Engineer: The target is a pyridoxamine 5'-phosphate oxidase N-terminal domain-containing protein, with this sequence: MANQVEPKLIKPLYDELQKERFVTLATIDFETGGPNVNAISWILAKDDETLFFAVDNRSRIVQNINSNNKVVLNIIANESTYSIAGEASLKAEKMEGVPLKLALMSIAVKEVRDVMFYGSKITVEPEYDKTYDKDAAARLDKQVMEAMKKA

The starting design is a 71-residue minibinder: SLTEAERKRKIALVKAALEEYAKKHPGFDVDFFDFENPNFDEEDAETVVRYQTDAPDKEDLLEQIRKIFNQ

Here is the predicted structure of the unmutated complex.
């Protein structure tokens, strides 16, 4: 239902967030106060109230969240599009056990809203491909996702 | 320890090779590598190189890295 609001992740979204996958994240720009939107893929639902994600620890996303912790994660899944609103925080400035300098971020889920426009459903979800060596991509994704699972 | 000293020496040599490569490749960022990760190994170095560049001459750099770690 288009106006249904839940305080926690629904099962289909929790299941979709168990491996590396495309989502978008909205943060509040620390200089302008306007919205920033970025695609990310190192995202993990730890439980139905907690998401982890990893980004370059020099990313503007980290600066934005340090300035204002309100975030929205958008995911196209379950034949719809969902807005996951929450409060983000820095969990680690540099993740352990990964070969890149990544920050580990946490989101406390506050609201999950089905935001699909009326009379429609998603029939084909976006797909993406890696632009570098596929074995290296698989190795790096595994390292980051495993580090988030262990955190 | 002997293992830690050898590791530091190999990491310093790898950093030097990466810095030379970065001079030729403006988008290649040596600072992004987490060399302080105590488990950082040859495969990690190769993974991050491949993550940052598709240039054909990366294969020469990868061979240099392999030789350094296998000394």
């Amino acid at each position: 239902m288009a106006n249904q609001v839940e305080p926690k992740l629904i099962k289909p979204l929790y299941d979709e967030l168990q491996k590396e996958r495309f989502v978008t994240l909205a943060t509040i720009d620390f200089e302008t106060g306007g919205p920033n939107v970025n695609a990310i893929s190192w995202i993990l639902a730890k439980d139905d109230e907690t998401l982890f994600f990893a980004v370059d620890n020099r990313s503007r996303i980290v600066q934005n969240i340090n300035s204002n912790n309100k975030v929205v994660l958008n995911i196209i899944a379950n034949e719809s599009t969902y807005s996951i609103a929450g409060e983000a925080s820095l969990k680690a400035e540099k993740m352990e056990g990964v070969p890149l300098k990544l920050a580990l971020m946490s989101i406390a889920v506050k609201e999950v809203r089905d935001v699909m426009f009326y009379g429609s459903k998603i029939t084909v979800e976006p797909e993406y491909d890696k632009t570098y060596d596929k074995d290296a991509a698989a190795r790096l994704d595994k390292q980051v996702m495993e580090a988030m699972k262990k955190a | 320890s002997l293992t830690e000293a050898e590791r530091k020496r190999k990491i310093a040599l790898v950093k030097a090779a990466l810095e030379e490569y970065a001079k030729k490749h403006p988008g290649f960022d040596v600072d992004f590598f987490d060399f302080e990760n105590p488990n950082f190994d040859e495969e990690d170095a190769e993974t991050v190189v491949r993550y940052q560049t598709d240039a054909p001459d990366k294969e020469d750099l990868l061979e240099q890295i392999r030789k350094i770690f296998n000394q």

How does it sit?

Analyst: A binder loop runs along the target's Lys94 to Lys101 loop, pairing backbones at Pro99 and Lys101. The binder's second helix covers target Pro99, Leu100 and the stretch from Tyr132 to Gln143. Acidic binder residues meet the target's Arg58, Lys94, Lys101 and Arg139. All structures and outcomes here are computed, not measured.

Engineer: In the model, does F32E tighten or loosen the complex?

Analyst: It tightens the modelled complex, and Glu32 is carried forward. The old ring in the binder's loop packs against target Asp56, Leu100 and Leu102. Glutamate keeps only the Leu100 packing and the backbone bond to Lys101, and brings a like charge near Asp56, so local contacts don't explain the gain. Elsewhere, binder Arg50 gains a salt bridge to Asp133, and Glu43 a backbone hydrogen bond with Arg139.

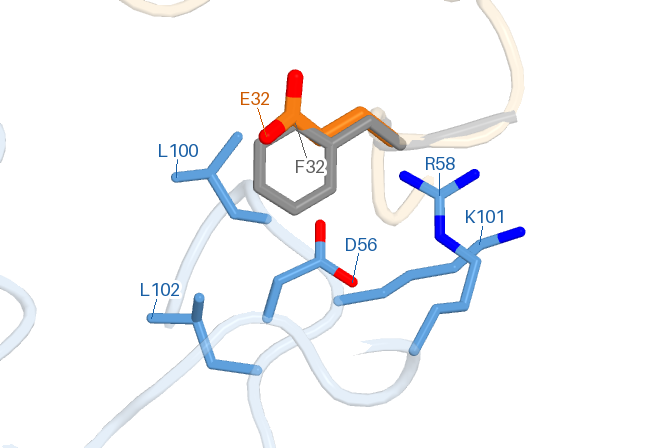
F32E near target Asp56, Leu100 and Lys101, with the old side chain gray, the new one orange and target residues blue. These views use one predicted model apiece and draw its polar contacts as dashes; only those that persist from model to model count as bonds in the text.

Engineer: Comment on whether D54V favours or disfavours binding.

Analyst: It does neither in the prediction, so Asp54 stays. This binder loop residue only grazes target Thr131 and Tyr132. Valine packs against Tyr132, but binder Glu43 loses its backbone bond with Arg139.

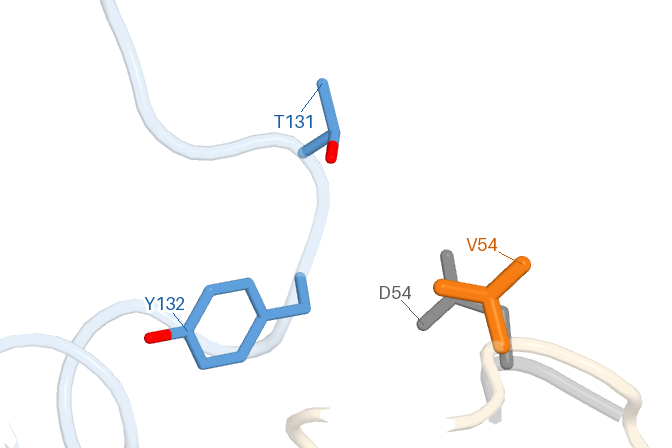
D54V beside target Thr131 and Tyr132.

Engineer: True or false: compared with the best design so far, F33R changes binding very little.

Analyst: False; predicted binding deteriorates sharply, and no reliable pose emerges. Binder Phe33 hardly contacts target Pro99 and Lys101, so I infer that its ring supports the binder's own loop.

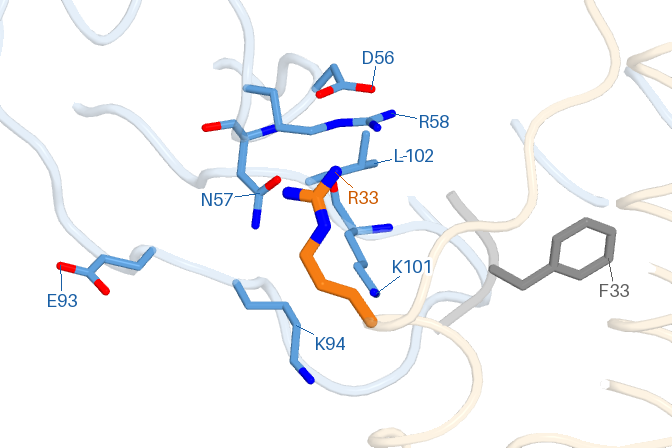
F33R laid onto the earlier pose, near target Asp56, Lys94 and Lys101.

Engineer: Do D31Y and N37Y together cost us anything?

Analyst: Yes, much of the predicted binding is lost. In the binder's loop, Asp31 has a backbone hydrogen bond with target Lys101, and Asn37 bonds to the backbone of Val98. With two bulky tyrosines the binder can't be placed confidently, and neither can be blamed alone.

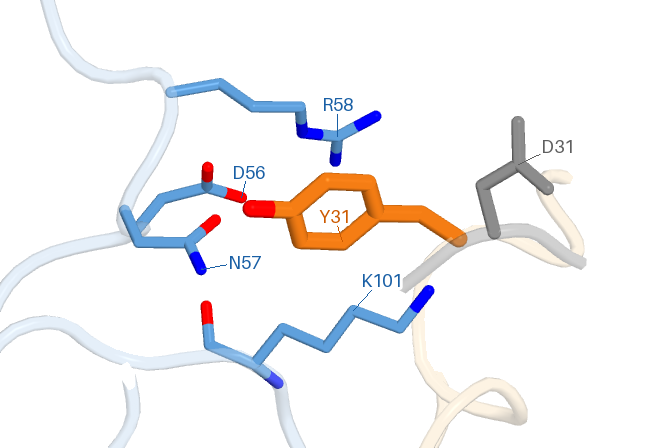
D31Y laid onto the earlier pose, near target Arg58 and Lys101.

Engineer: Should I expect F40K with V48F to leave binding intact, or change it?

Analyst: Expect a large change for the worse. Binder Phe40 rests on target Pro99, while lysine finds no lasting contact. In the helix, Val48 touches Pro99 and Leu100, but phenylalanine keeps only Leu100. Uncovering the nonpolar proline plausibly hurts, although binder Phe33 now packs against it.

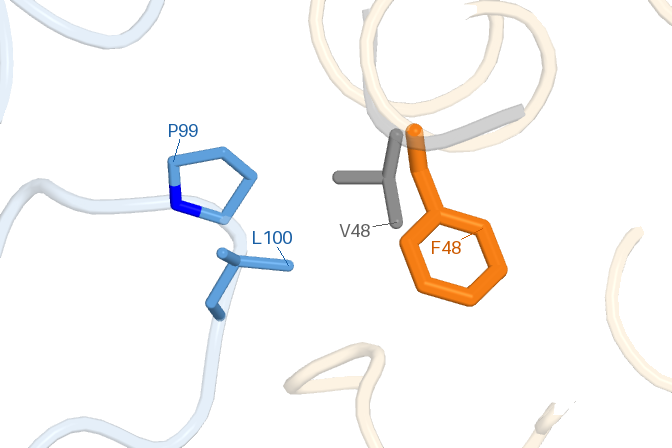
V48F beside target Pro99 and Leu100.

Engineer: Do D34N and E43Q tighten or loosen the modelled complex?

Analyst: They tighten it in the prediction, and both are carried forward. In the binder's loop, Asn34 gives up the salt bridge to target Lys94 but adds hydrogen bonds to the backbone of Met95 and Val98. An amide can donate to backbone carbonyls, which a carboxylate cannot. In the helix, Gln43 still touches Arg139 without the salt bridge. The new bonds may outweigh the lost charges, but neither substitution is isolated.

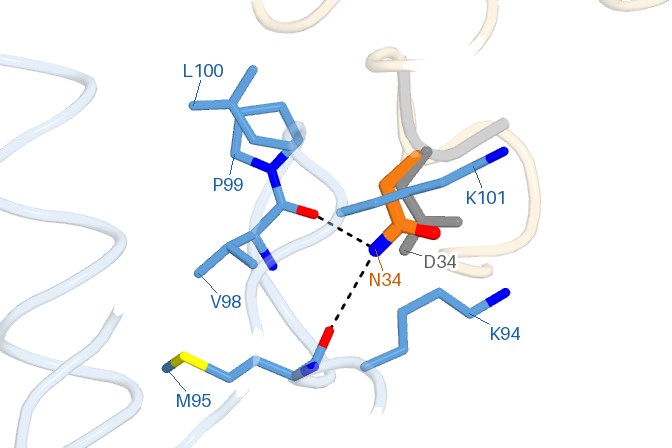
D34N among target Lys94, Met95, Val98 and Pro99.

Engineer: Comment on whether F33E with N34W favours or disfavours binding.

Analyst: The pair strongly disfavours predicted binding and leaves no dependable pose. Binder Asn34 nestles among target Lys94, Pro99, Leu100 and Lys101, where tryptophan is probably too large. The Phe33 ring is gone too, so either could be responsible.

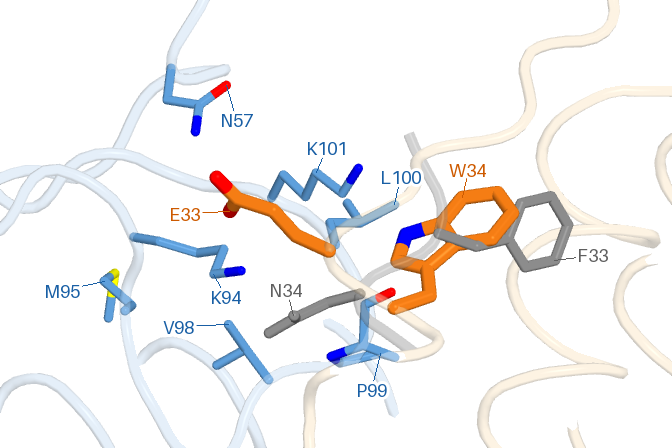
N34W and F33E laid onto the earlier pose, near target Lys94, Pro99 and Lys101.

Engineer: True or false: N37Y alone changes binding very little.

Analyst: False; predicted binding deteriorates. Binder Asn37 now hydrogen-bonds to the backbone of target Gly97. Tyrosine lies against Gly97 and Val98 without that bond, and binder Asn34 loses its packing on Lys101. A small polar residue seems to suit this spot better.

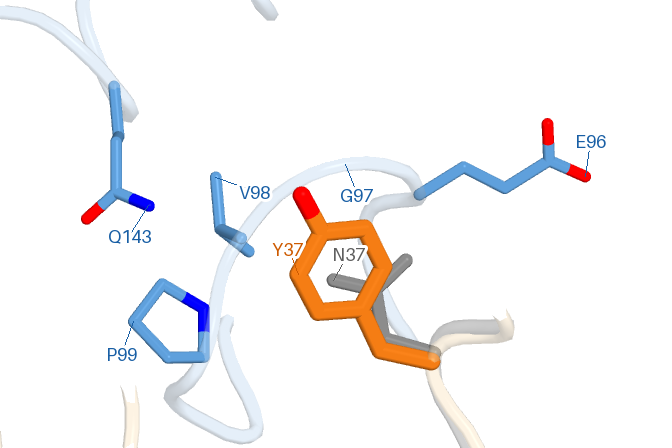
N37Y beside target Gly97 and Val98.

Engineer: Does T47I cost us anything?

Analyst: Yes, predicted binding falls. Thr47, in the binder's helix, touches target Ala136 and Leu140 and hydrogen-bonds to Arg139. Isoleucine packs against Arg139 and Leu140 but has no hydroxyl. Binder Asp41 and Asp44 also lose their salt bridges to Arg139, suggesting that threonine helps position that arginine.

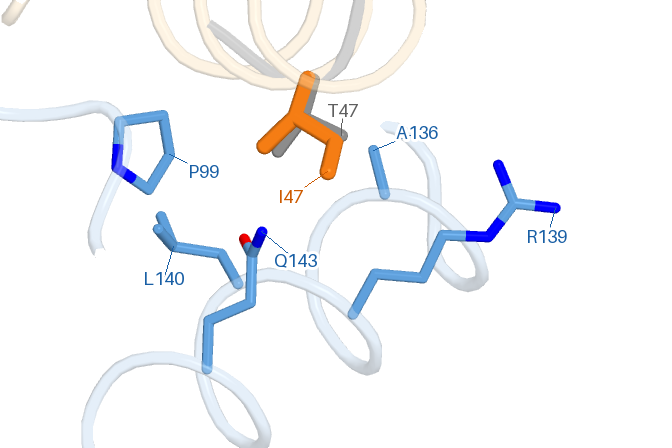
T47I near target Ala136, Arg139 and Leu140.

Engineer: Should I expect E32L to leave binding intact, or change it?

Analyst: Expect it to stay about intact, so Glu32 remains. Leucine keeps the packing on target Leu100 and the backbone bond to Lys101. The like charge near Asp56 disappears, but so does binder Asp31's salt bridge to Arg58. Position 32 apparently needs no charge.

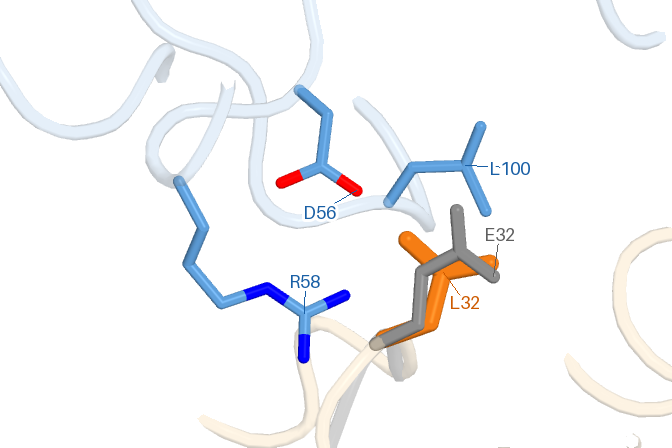
E32L near target Asp56, Arg58 and Leu100.

Engineer: Does N34I tighten or loosen the modelled complex?

Analyst: It loosens it greatly in the prediction, with no trustworthy pose. Isoleucine cannot make binder Asn34's side-chain bonds to the backbone of target Met95 and Val98. Since the original aspartate also docks, I infer that this niche needs something small and polar.

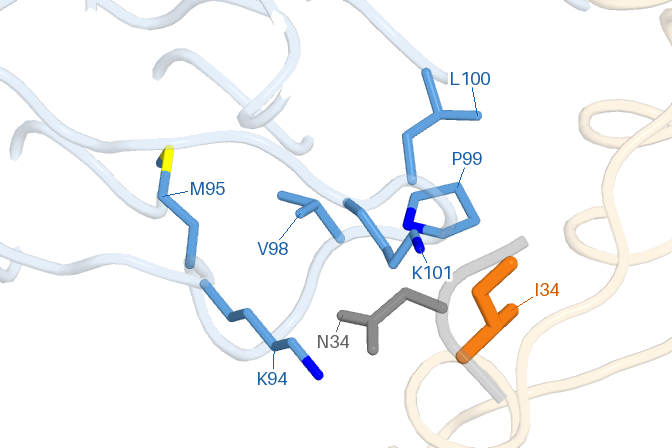
N34I among target Lys94, Met95, Val98 and Pro99.

Engineer: Comment on whether D31E with D44N favours or disfavours binding.

Analyst: The pair disfavours predicted binding. The binder's longer Glu31 keeps its bonds to target Lys101 but loses Arg58. In the helix, Asn44 still touches Pro99 but loses the salt bridge to Arg139 and the hydrogen bond to Gln143. Binder Asp41 also releases Arg139. Either substitution could contribute.

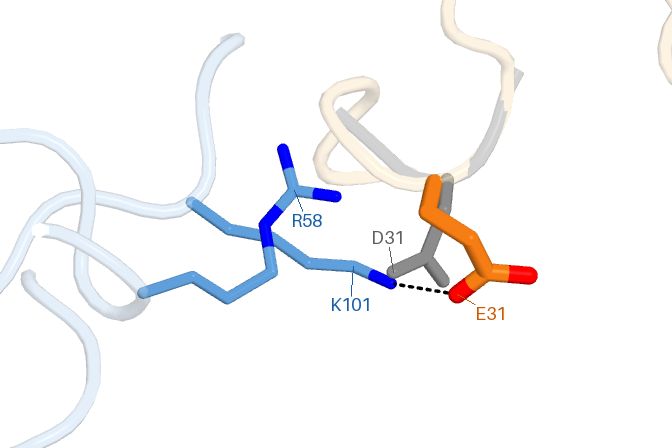
D31E near target Arg58 and Lys101.

Engineer: True or false: Y51R changes binding very little.

Analyst: False; predicted binding improves, and Arg51 is carried forward. Like the tyrosine, this binder helix residue packs against target Leu100, Tyr132 and Leu140, while neighbouring Arg50 leaves Ala136. Arginine's long stem can cover nonpolar surface with its charged tip in water, but the contacts don't show why it does better.

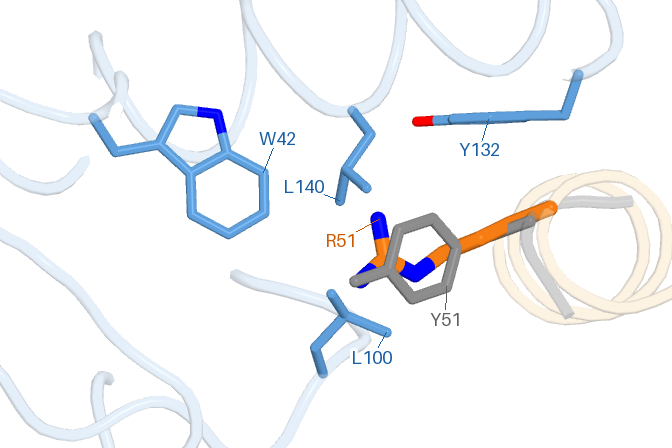
Y51R among target Trp42, Leu100, Tyr132 and Leu140.

Engineer: Does D44N on its own cost us anything?

Analyst: Yes, predicted binding is lost. Again the amide keeps target Pro99 but loses Arg139 and Gln143, and binder Phe40 slips off Pro99. New bonds from binder Asn37 to Val98 and Arg50 to Asp133 don't make up for it. With the size nearly unchanged, the negative charge seems to be what matters.

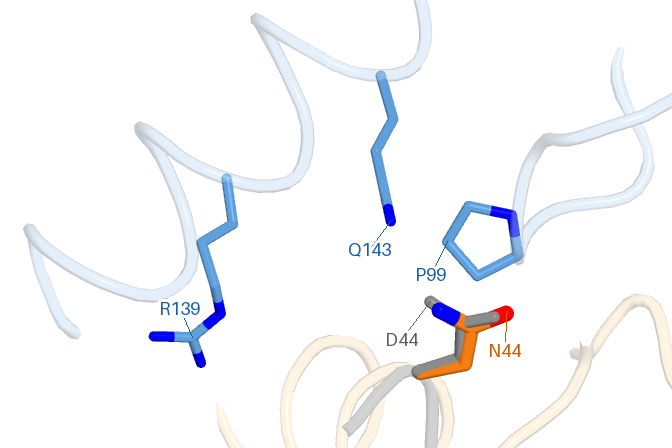
D44N near target Pro99, Arg139 and Gln143.

Engineer: Should I expect F33N to leave binding intact, or change it?

Analyst: Expect it to become far worse. Unlike the ring, binder Asn33 hydrogen-bonds to target Lys94, but the pose shifts. Binder Asp31 loses its backbone bond with Lys101 and Glu32 leaves Leu100, while Gly27 and Asp29 make new contacts with Arg58. This fits the idea that Phe33 holds the loop in shape.

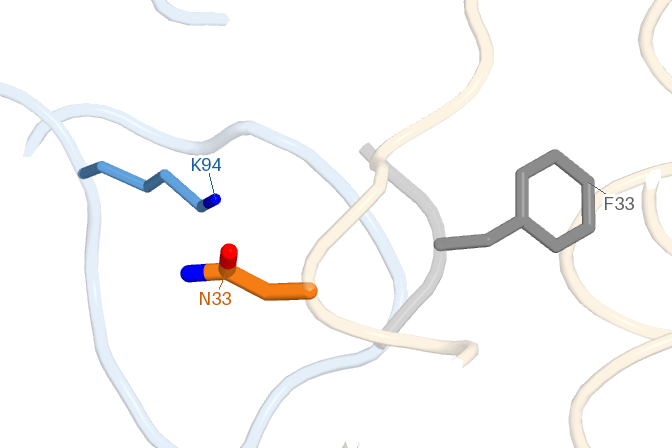
F33N near target Lys94, with the old binder laid onto the new pose.

Engineer: Does Q43W tighten or loosen the modelled complex?

Analyst: Neither; the prediction is about the same, and Gln43 stays. By now this binder helix position only brushes target Arg139, as does tryptophan, so the extra bulk presumably has little to engage.

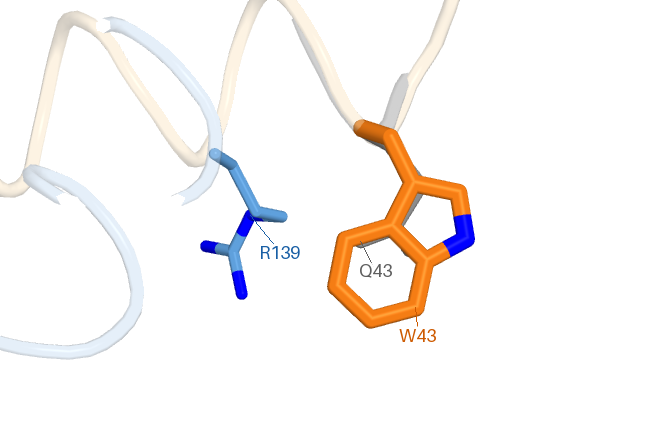
Q43W beside target Arg139.

Engineer: Comment on whether N37H with R50H favours or disfavours binding.

Analyst: The pair disfavours predicted binding. Binder His37 adds target Val98 to its Gly97 contact, and His50 adds Ala136 to Asp133, yet binder Phe40 loses Pro99. Touching more residues is no guarantee of a gain, and the two effects can't be separated.

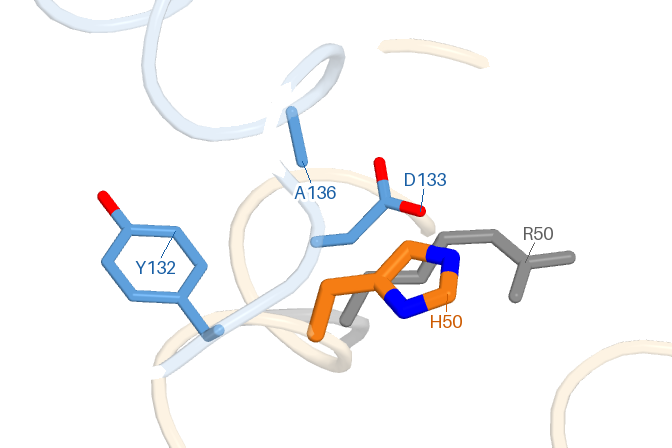
R50H near target Tyr132, Asp133 and Ala136.

Engineer: True or false: V48I with R51H changes binding very little.

Analyst: False; predicted binding deteriorates badly. Binder Ile48 keeps valine's contacts with target Pro99 and Leu100, but His51 retains only Tyr132, losing Leu100 and Leu140. Histidine may lack the reach of arginine or tyrosine, though crowding by isoleucine isn't excluded.

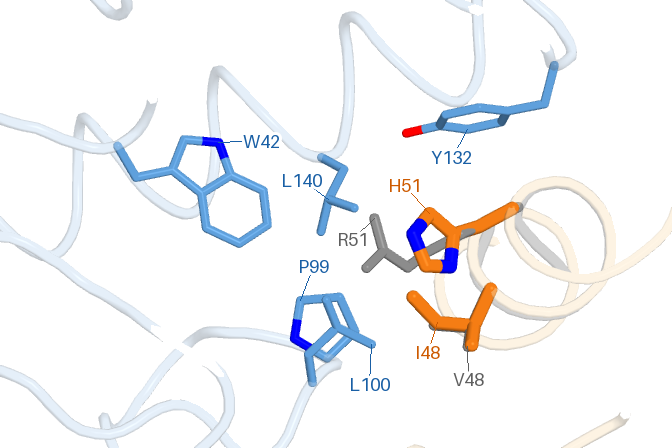
R51H and V48I near target Pro99, Leu100, Tyr132 and Leu140.

Engineer: Do E32D and F40Y cost us anything?

Analyst: Yes, predicted binding drops. The binder's shorter Asp32 gains a salt bridge to target Arg58, but leaves Leu100 and remains near the like-charged Asp56. Tyr40 still rests on Pro99, while binder Arg51 loses Leu140. Poorer coverage of the leucines may be the cause, but neither substitution is tested alone.

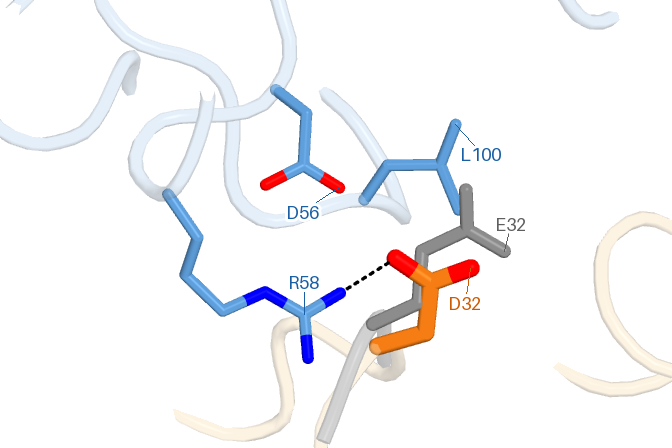
E32D near target Asp56, Arg58 and Leu100.

Engineer: Which design comes out best overall?

Analyst: The one carrying F32E, D34N, E43Q and Y51R. Its predicted binding is far better than the starting design's, and its interface is modelled confidently. Its sequence is: SLTEAERKRKIALVKAALEEYAKKHPGFDVDEFNFENPNFDEQDAETVVRRQTDAPDKEDLLEQIRKIFNQ

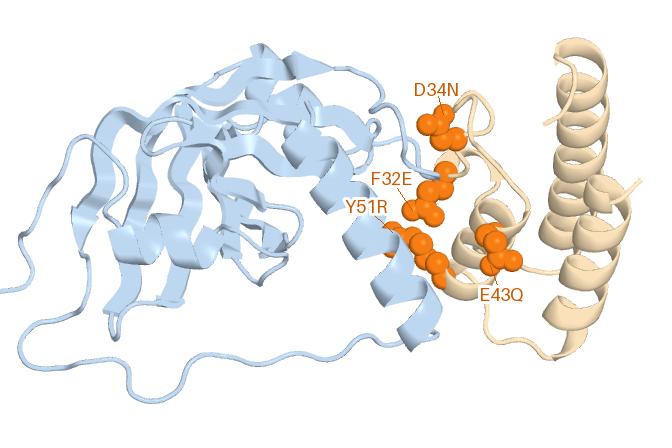
The final complex, with the target pale blue, the binder pale orange and side chains that differ from the start as orange spheres.

Engineer: What does this target want from a binder?

Analyst: The predictions favour a binder loop that pairs its backbone with target Pro99 and Lys101. They favour small polar residues at binder positions 34 and 37, and phenylalanine at 33, probably as internal support. Glutamate and leucine serve about equally at 32, both reaching target Leu100.

Around target Arg139, they favour a negative charge at binder position 44 and threonine's hydroxyl at 47, with Asp41 alongside. Binder Phe40 and Val48 cover target Pro99, and a long side chain at 51, arginine being the best tried, spans Leu100, Tyr132 and Leu140. Positions 43 and 54 tolerate the bulkier or less polar residues tried.

The predictions argue against polar replacements for Phe33, bulky or greasy residues at 34, rings at 37, neutralising Asp44, and combinations that uncover the target's nonpolar patch.